# Mutating a minibinder against a Stappiaceae tail assembly chaperone

The surface that the binder covered on its target, a tail assembly chaperone from Stappiaceae, was mostly helical. It ran along the C-terminal part of the chain, where small and hydrophobic residues lay between charged ones, and took in a patch from earlier in the sequence. The 91-residue minibinder faced it mainly with helices 4 and 5.

Target sequence: MSQKTTPVELTLEEPVEHGGKTFDKLTFARKRKVRDLVAADDYKSILQKTGAVYASMAGVPAEVILDLDADDYANLEEQVAPLMGKSWEDVKMGFLTEEAASYGMQTAVQAELAKRAKASD

Starting binder sequence: SEYEEFLKKIEELEKKYPNDPVKFVEELLKEPVVQRNEKLQENYKLLLMVIQNYEKKGADFLAKRLTKKFMAKLKDYTRTMIEIEKAEKNQ

Predicted structure:
């Protein structure tokens, strides 16, 4: 019989409807893995990426996490923190850095276009 | 084109420093395309700071992963500029 991590069960004050199912409880039965980080690759914003990690751990669609009541989400983050590992804040910094870079690339393109428009006058 | 050469340089640096993201980004910051664009510099200086911090914490996996994502964005930027130059020639 194997040792297991301590499960975190979160009863939602505001249940979420998705795909014909009602989600009134989320269960986090394990610590965060690299697989959960890969789930974030489908999303661009820090909030969506963070939500995708939680969803991967809970075994629910990312939309369920993204549609949580704000207070349920805050409680989720507080209760799940022991499962996220010491690198979780660094991972979230990476998500924020990616989001900033996407904006910065758009800005870099616009700056170059503005220079070209002036030069062609 | 300068952007076509830059795209090749990015790929060359990826092969030269596959396991040293800090060195990779340091060399990238020396490139003229990056140096002349303040917004690109800001992005890649930010990346450098973040991945240096990751390596100090022993989070080498995160440093490599984040750098790879930034390189994909830089390649996309570079391809966009190549397309813009082509469109300007066809006016």
């Amino acid at each position: 019989m194997s040792q297991k991590t301590t499960p975190v069960e979160l009863t939602l004050e505001e249940p979420v409807e998705h795909g014909g199912k009602t989600f009134d409880k989320l269960t986090f039965a394990r610590k965060r893995k690299v697989r959960d980080l890969v789930a974030a690759d489908d999303y661009k914003s820090i909030l969506q990426k963070t939500g995708a990690v939680y969803a991967s751990m809970a075994g629910v669609p990312a939309e369920v996490i993204l549609d949580l009541d704000a207070d349920d989400y805050a409680n989720l983050e507080e209760q799940v923190a022991p499962l996220m590992g010491k690198s979780w804040e660094d991972v979230k910094m990476g998500f924020l850095t990616e989001e900033a870079a996407s904006y910065g690339m758009q800005t870099a393109v616009q700056a170059e276009l503005a220079k070209r428009a002036k030069a062609s006058d | 084109s300068e952007y076509e050469e830059f795209l090749k340089k990015i790929e060359e640096l990826e092969k030269k420093y596959p396991n040293d993201p800090v060195k990779f980004v340091e060399e990238l910051l020396k490139e003229p395309v990056v140096q002349r664009n303040e917004k690109l510099q800001e992005n890649y200086k930010l990346l450098l700071m973040v991945i240096q911090n990751y390596e100090k914490k022993g989070a080498d996996f995160l440093a490599k992963r984040l750098t790879k994502k930034f390189m994909a964005k830089l390649k996309d930027y570079t391809r966009t500029m190549i397309e813009i130059e082509k469109a300007e020639k066809n006016q």

Nothing was measured in the lab: the structures were predicted, and each effect was judged by computation from the modelled interface. At each step a script mutated the binder that was then the running best, and the variant was compared with it.

1. K73->I was predicted to impair binding. On helix 5, the lysine had lain against target E98, A101 and M105 and hydrogen-bonded to S102. Isoleucine kept only M105, which binder Y44 no longer touched. In this background, the shorter side chain apparently gave up reach and a polar bond for nothing in return.

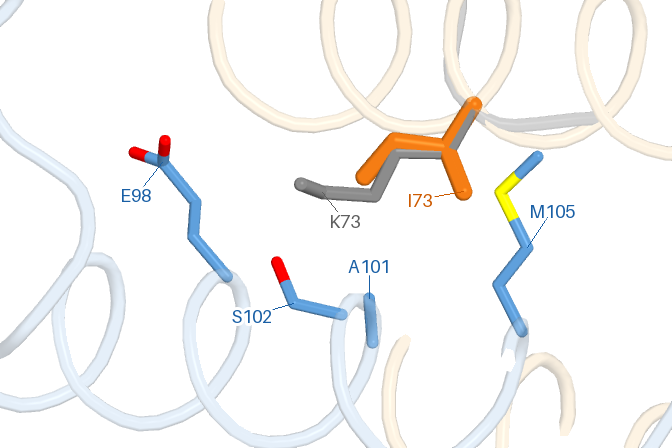
K73->I beside target E98, A101, S102 and M105, with the old side chain gray, the new one orange and target residues blue. Only one of the repeated predictions is pictured each time, with dashes for its possible hydrogen bonds; the description keeps to bonds found in a majority of the models.

2. K69->H was predicted to be neutral, and the starting design remained the running best. This helix 5 lysine had formed salt bridges with target D41 and E98, but sat near the like charge of K49. Histidine touched and hydrogen-bonded to E98, so relief from repulsion may have offset the lost bridges.

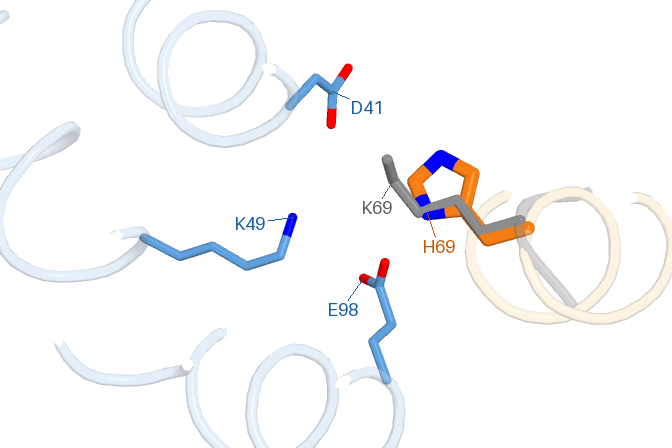
K69->H with target D41, K49 and E98.

3. With A59->Y, predicted affinity rose, and the variant became the running best. The alanine, in the loop between helices 4 and 5, had made no consistent contact, whereas tyrosine reached target S87 and D90. Binder N53 also gained a hydrogen bond to D90. The added surface seemed to outweigh contacts lost by binder N43 and L66.

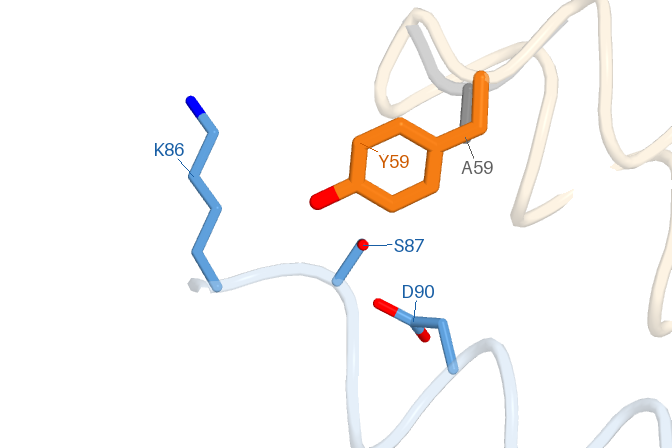
A59->Y with target K86, S87 and D90.

4. K57->L/F70->Q/K73->E was predicted to be severely damaging. The variant could not be placed reliably on the target, so its contacts were unknown. Previously, K57 had paired with target D90, F70 had covered T97 and A101, and K73 had bonded to S102. Losing a salt bridge and an aromatic ring while putting an acid near target E98 could all have contributed.

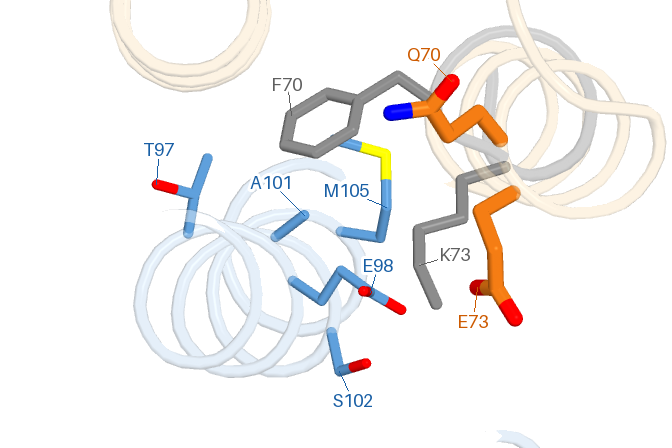
K73->E and F70->Q, with the variant laid onto the earlier design's pose, near target T97, E98, A101, S102 and M105.

5. Y54->W/K57->E/I84->V lowered predicted affinity. W54 still engaged target D90 and G94, and V84 still met L113. On helix 4, however, E57 replaced a salt bridge to D90 with a like charge, and binder N53 lost its bond there. Repulsion was a plausible cause, though it was not tested alone.

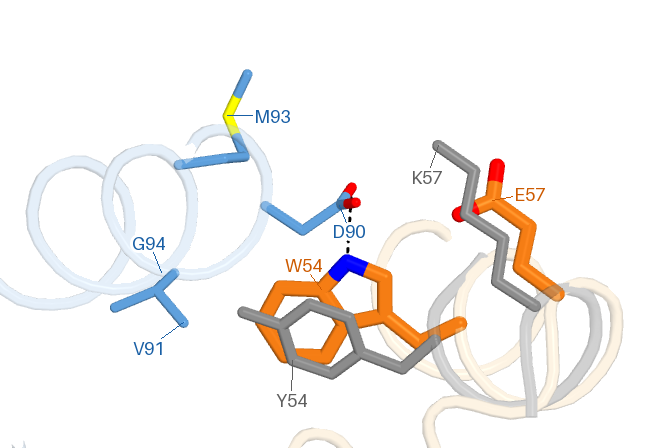
Y54->W and K57->E with target D90, V91, M93 and G94.

6. K39->I/Y54->M was predicted to be beneficial, and both helix 4 mutations were carried forward. Isoleucine kept the lysine's contacts with target T107 and A108 and added G104, a patch of small residues suited to a compact hydrophobe. Methionine gave up the tyrosine's hydrogen bonds to the backbone of target D90 and G94 and only grazed them. Elsewhere, binder N43 bonded to the backbone of target A100, and binder L47 and V50 reached T97 and M93, respectively. Neither mutation could be credited separately.

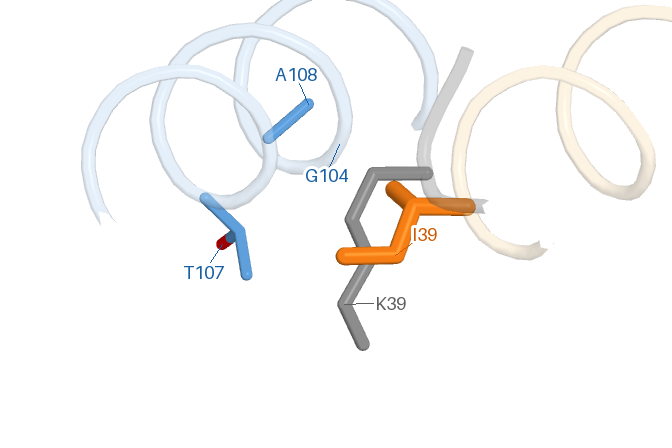
K39->I with target G104, T107 and A108.

7. Predicted affinity fell sharply with I39->M/L47->I/I84->T. M39 held target G104 but lost T107 and A108, and T84, late in helix 5, kept R116 but lost L113. I47 still met target T97. Thinner hydrophobic packing at positions 39 and 84 may have been responsible.

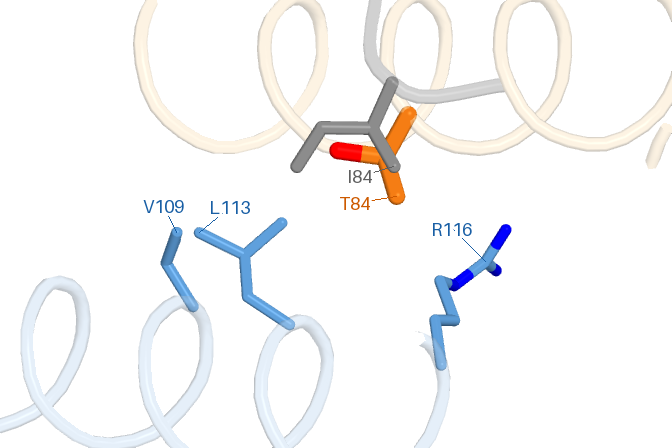
I84->T with target V109, L113 and R116.

8. Y77->K/T80->L/M81->I, all on helix 5, was predicted to be strongly deleterious. The tyrosine had spanned target M105, A108 and V109, while lysine touched only M105. L80 lacked the threonine's steady contact with V109, and position 81 shifted from target E112 to V109. Together they probably left this hydrophobic stretch less well covered.

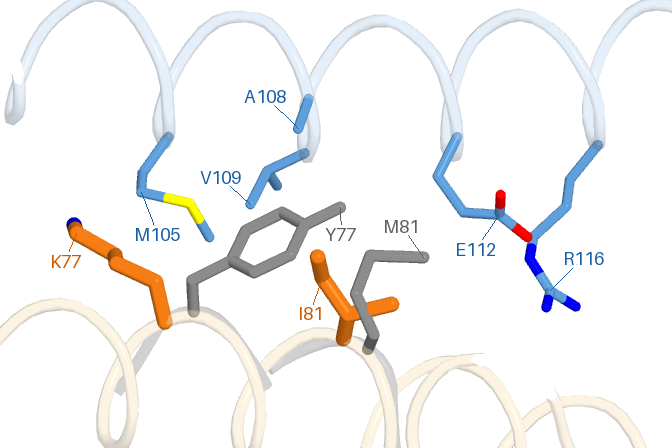
Y77->K and M81->I with target M105, A108, V109, E112 and R116.

9. N43->Q/V50->P was predicted to be tolerated, but was not kept. The longer amide moved its backbone hydrogen bond from target A100 to A101, while proline only brushed M93 and T97. Proline usually strains a helix, and the contacts did not explain why helix 4 accepted it.

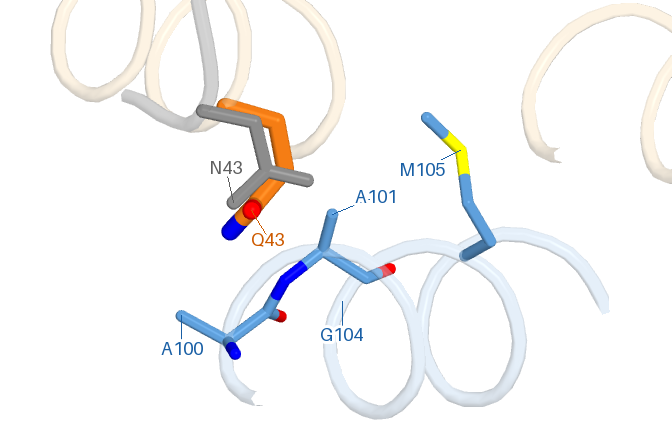
N43->Q with target A100, A101, G104 and M105.

10. Y59->N caused a large fall in predicted affinity. Asparagine hydrogen-bonded to target D90 but lost the ring's packing against S87 and D90, and binder N43 and N53 lost their hydrogen bonds. Together with step 3, this suggested that the loop needed a broad side chain more than a polar bond.

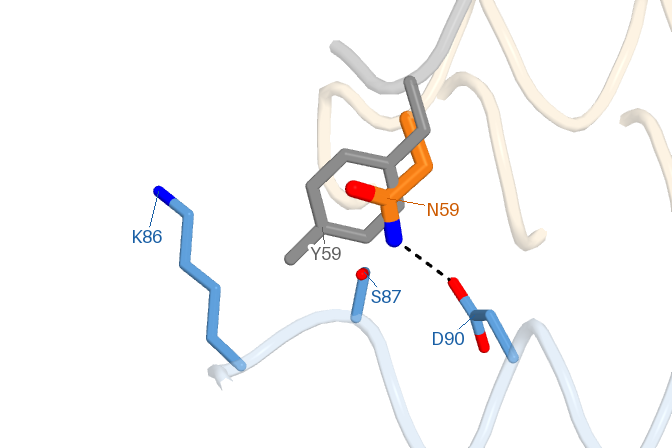
Y59->N with target K86, S87 and D90.

11. N37->F/L47->Q/Y77->L was predicted to be harmless, leaving the running best unchanged. L77 retained only target M105, and Q47 scarcely reached T97. In possible compensation, the loop residue F37 settled against target A108, which asparagine had only skimmed, and binder Y3 bonded to E112.

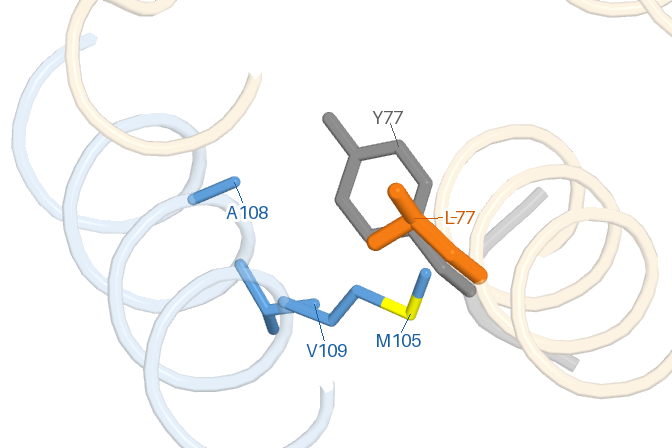
Y77->L with target M105, A108 and V109.

12. N43->Y/Y77->L was predicted to be very harmful. Y43 lay across target A100, A101 and G104 but lacked the asparagine's backbone hydrogen bond, and L77 lost A108. The tolerance of L77 in step 11 cast suspicion on the bulky Y43, although the other mutations there may have masked a cost.

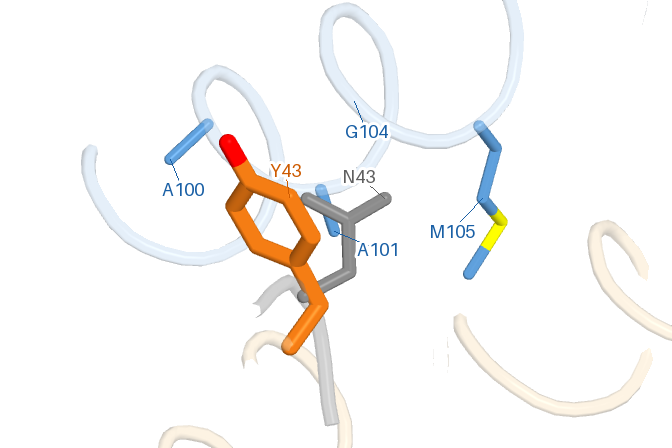
N43->Y with target A100, A101, G104 and M105.

13. K57->T/K73->L/T80->I was predicted to impair binding greatly. T57 reduced the salt bridge with target D90 to a hydrogen bond, L73 exchanged target E98, S102 and M105 for A101, and I80 stayed on V109. Removing both lysines beside an acidic surface may have weakened electrostatic attraction.

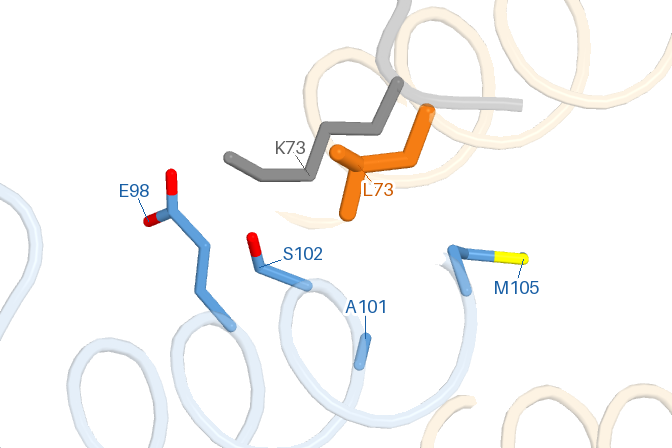
K73->L with target E98, A101, S102 and M105.

14. With I39->V/N43->Q/R65->N, predicted affinity fell. Valine preserved the isoleucine's contacts, but Q43 made no backbone hydrogen bond this time. On helix 5, N65 lost the arginine's salt bridge to target D41 and most of its contact with L37, probably because it was too short to reach that patch.

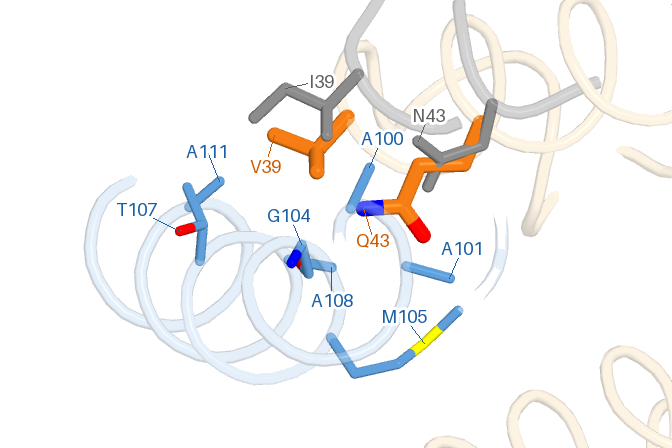
I39->V and N43->Q with target A100, A101, G104, M105, T107, A108 and A111.

15. V50->I was predicted to be deleterious. The larger side chain kept target M93 and added T97, but binder L47 and L66 both lost T97, and N43 lost its backbone bond. The extra methyl group may have displaced its neighbours in this setting.

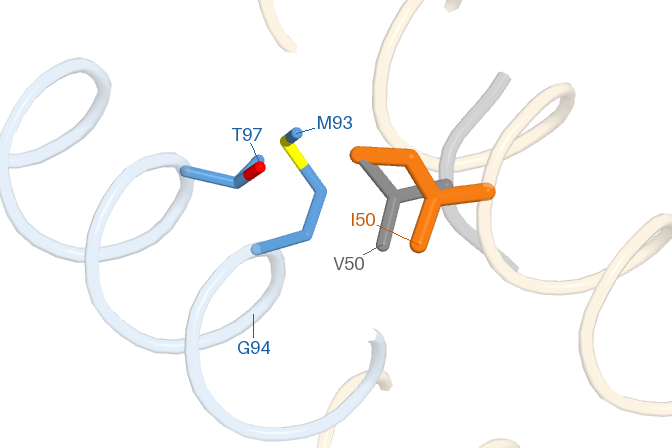
V50->I with target M93, G94 and T97.

16. Y44->H/V50->I/K73->I was predicted to be advantageous and became the running best. Neither tyrosine nor histidine at position 44 of helix 4 touched the target consistently. I50 rested on target M93 without costing its neighbours any contacts, and I73 kept E98 while trading M105 and S102 for A101. Each isoleucine had lowered predicted affinity alone, so the gain apparently depended on context, in a way the contacts did not resolve.

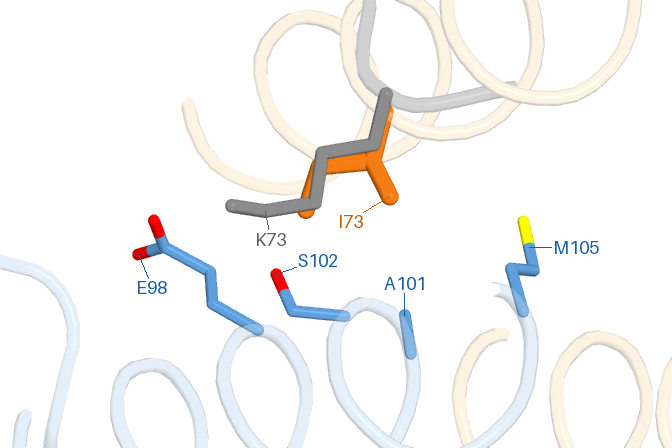
K73->I with target E98, A101, S102 and M105.

17. I39->F was predicted to be harmful. The ring kept target G104 and A108 but swapped T107 for M105, while binder F70 lost M105 and binder L47 and L66 lost T97. Phenylalanine may have been too large to sit there without shifting the helices.

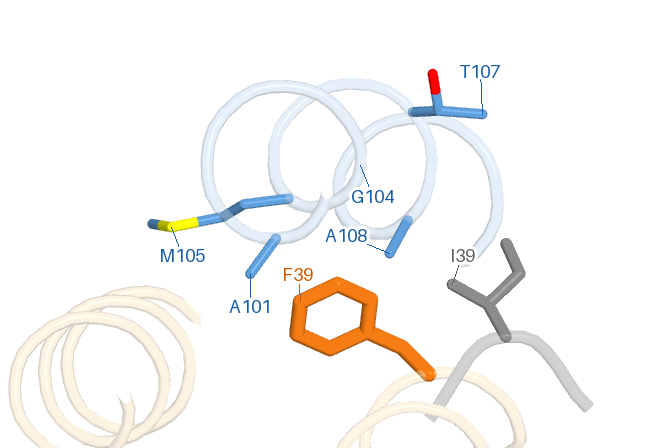
I39->F with target A101, G104, M105, T107 and A108.

18. I39->F/N53->Y/I73->E reduced predicted affinity. F39 left target G104 for A111, and E73 moved from target E98 and A101 to S102 and M105. Y53 kept a hydrogen bond to target D90 and lay against it, but binder K57 lost its packing there, and binder L46 and L47 lost T97. The result agreed with step 17, though the other mutations may have contributed.

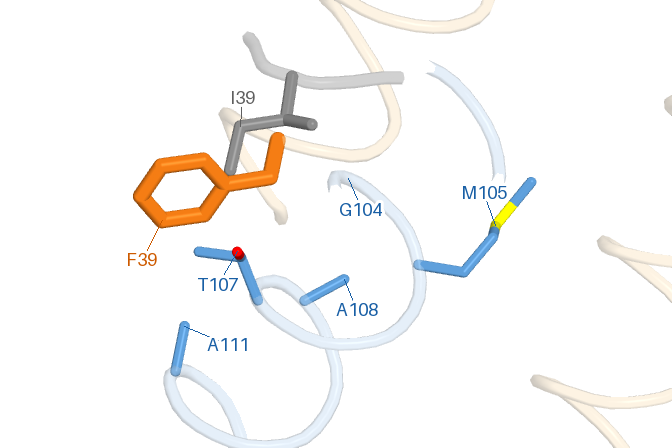
I39->F with target G104, M105, T107, A108 and A111.

The best design overall came from step 16. It carried K39->I/Y44->H/V50->I/Y54->M/A59->Y/K73->I, had a confidently modelled interface, and was predicted to bind far better than the start.

Final binder sequence: SEYEEFLKKIEELEKKYPNDPVKFVEELLKEPVVQRNEILQENHKLLLMIIQNMEKKGYDFLAKRLTKKFMAILKDYTRTMIEIEKAEKNQ

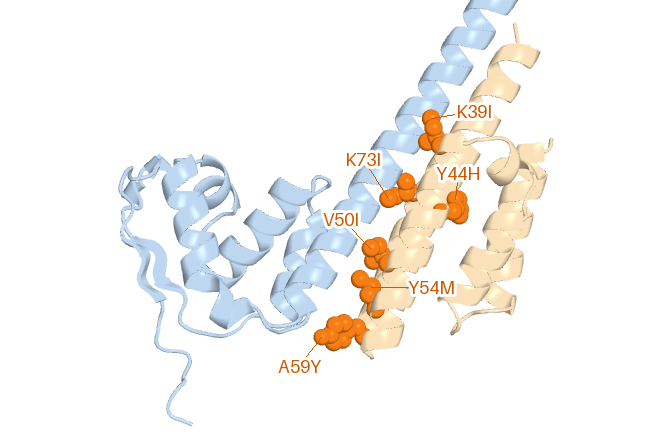
The final complex, with the target pale blue, the binder pale orange and side chains that differ from the start as orange spheres.

The predictions favored a binder with a hydrophobic face held in place by polar contacts. The clearest preferences were tyrosine at 59, against target S87 and D90, and isoleucine over phenylalanine at 39, against target G104, T107 and A108. Binder L46, L47 and L66 surrounded target T97, while binder F70, L74, Y77, T80, M81 and I84 covered the stretch from target A101 to L113. Long basic side chains at 57 and 65 paired with target D90 and D41, binder E88 paired with R116, and a small amide at 43 bonded to the target backbone. The preferred residues at 50 and 73 depended on the rest of the sequence.

The predictions disfavored a small residue at 59 and a bulky ring at 39. Less certainly, because these mutations came in groups, they also disfavored losing the positive charge at 57 or 65, placing an aromatic at 43, and putting lysine at 77 or threonine at 84 against the target's hydrophobic surface.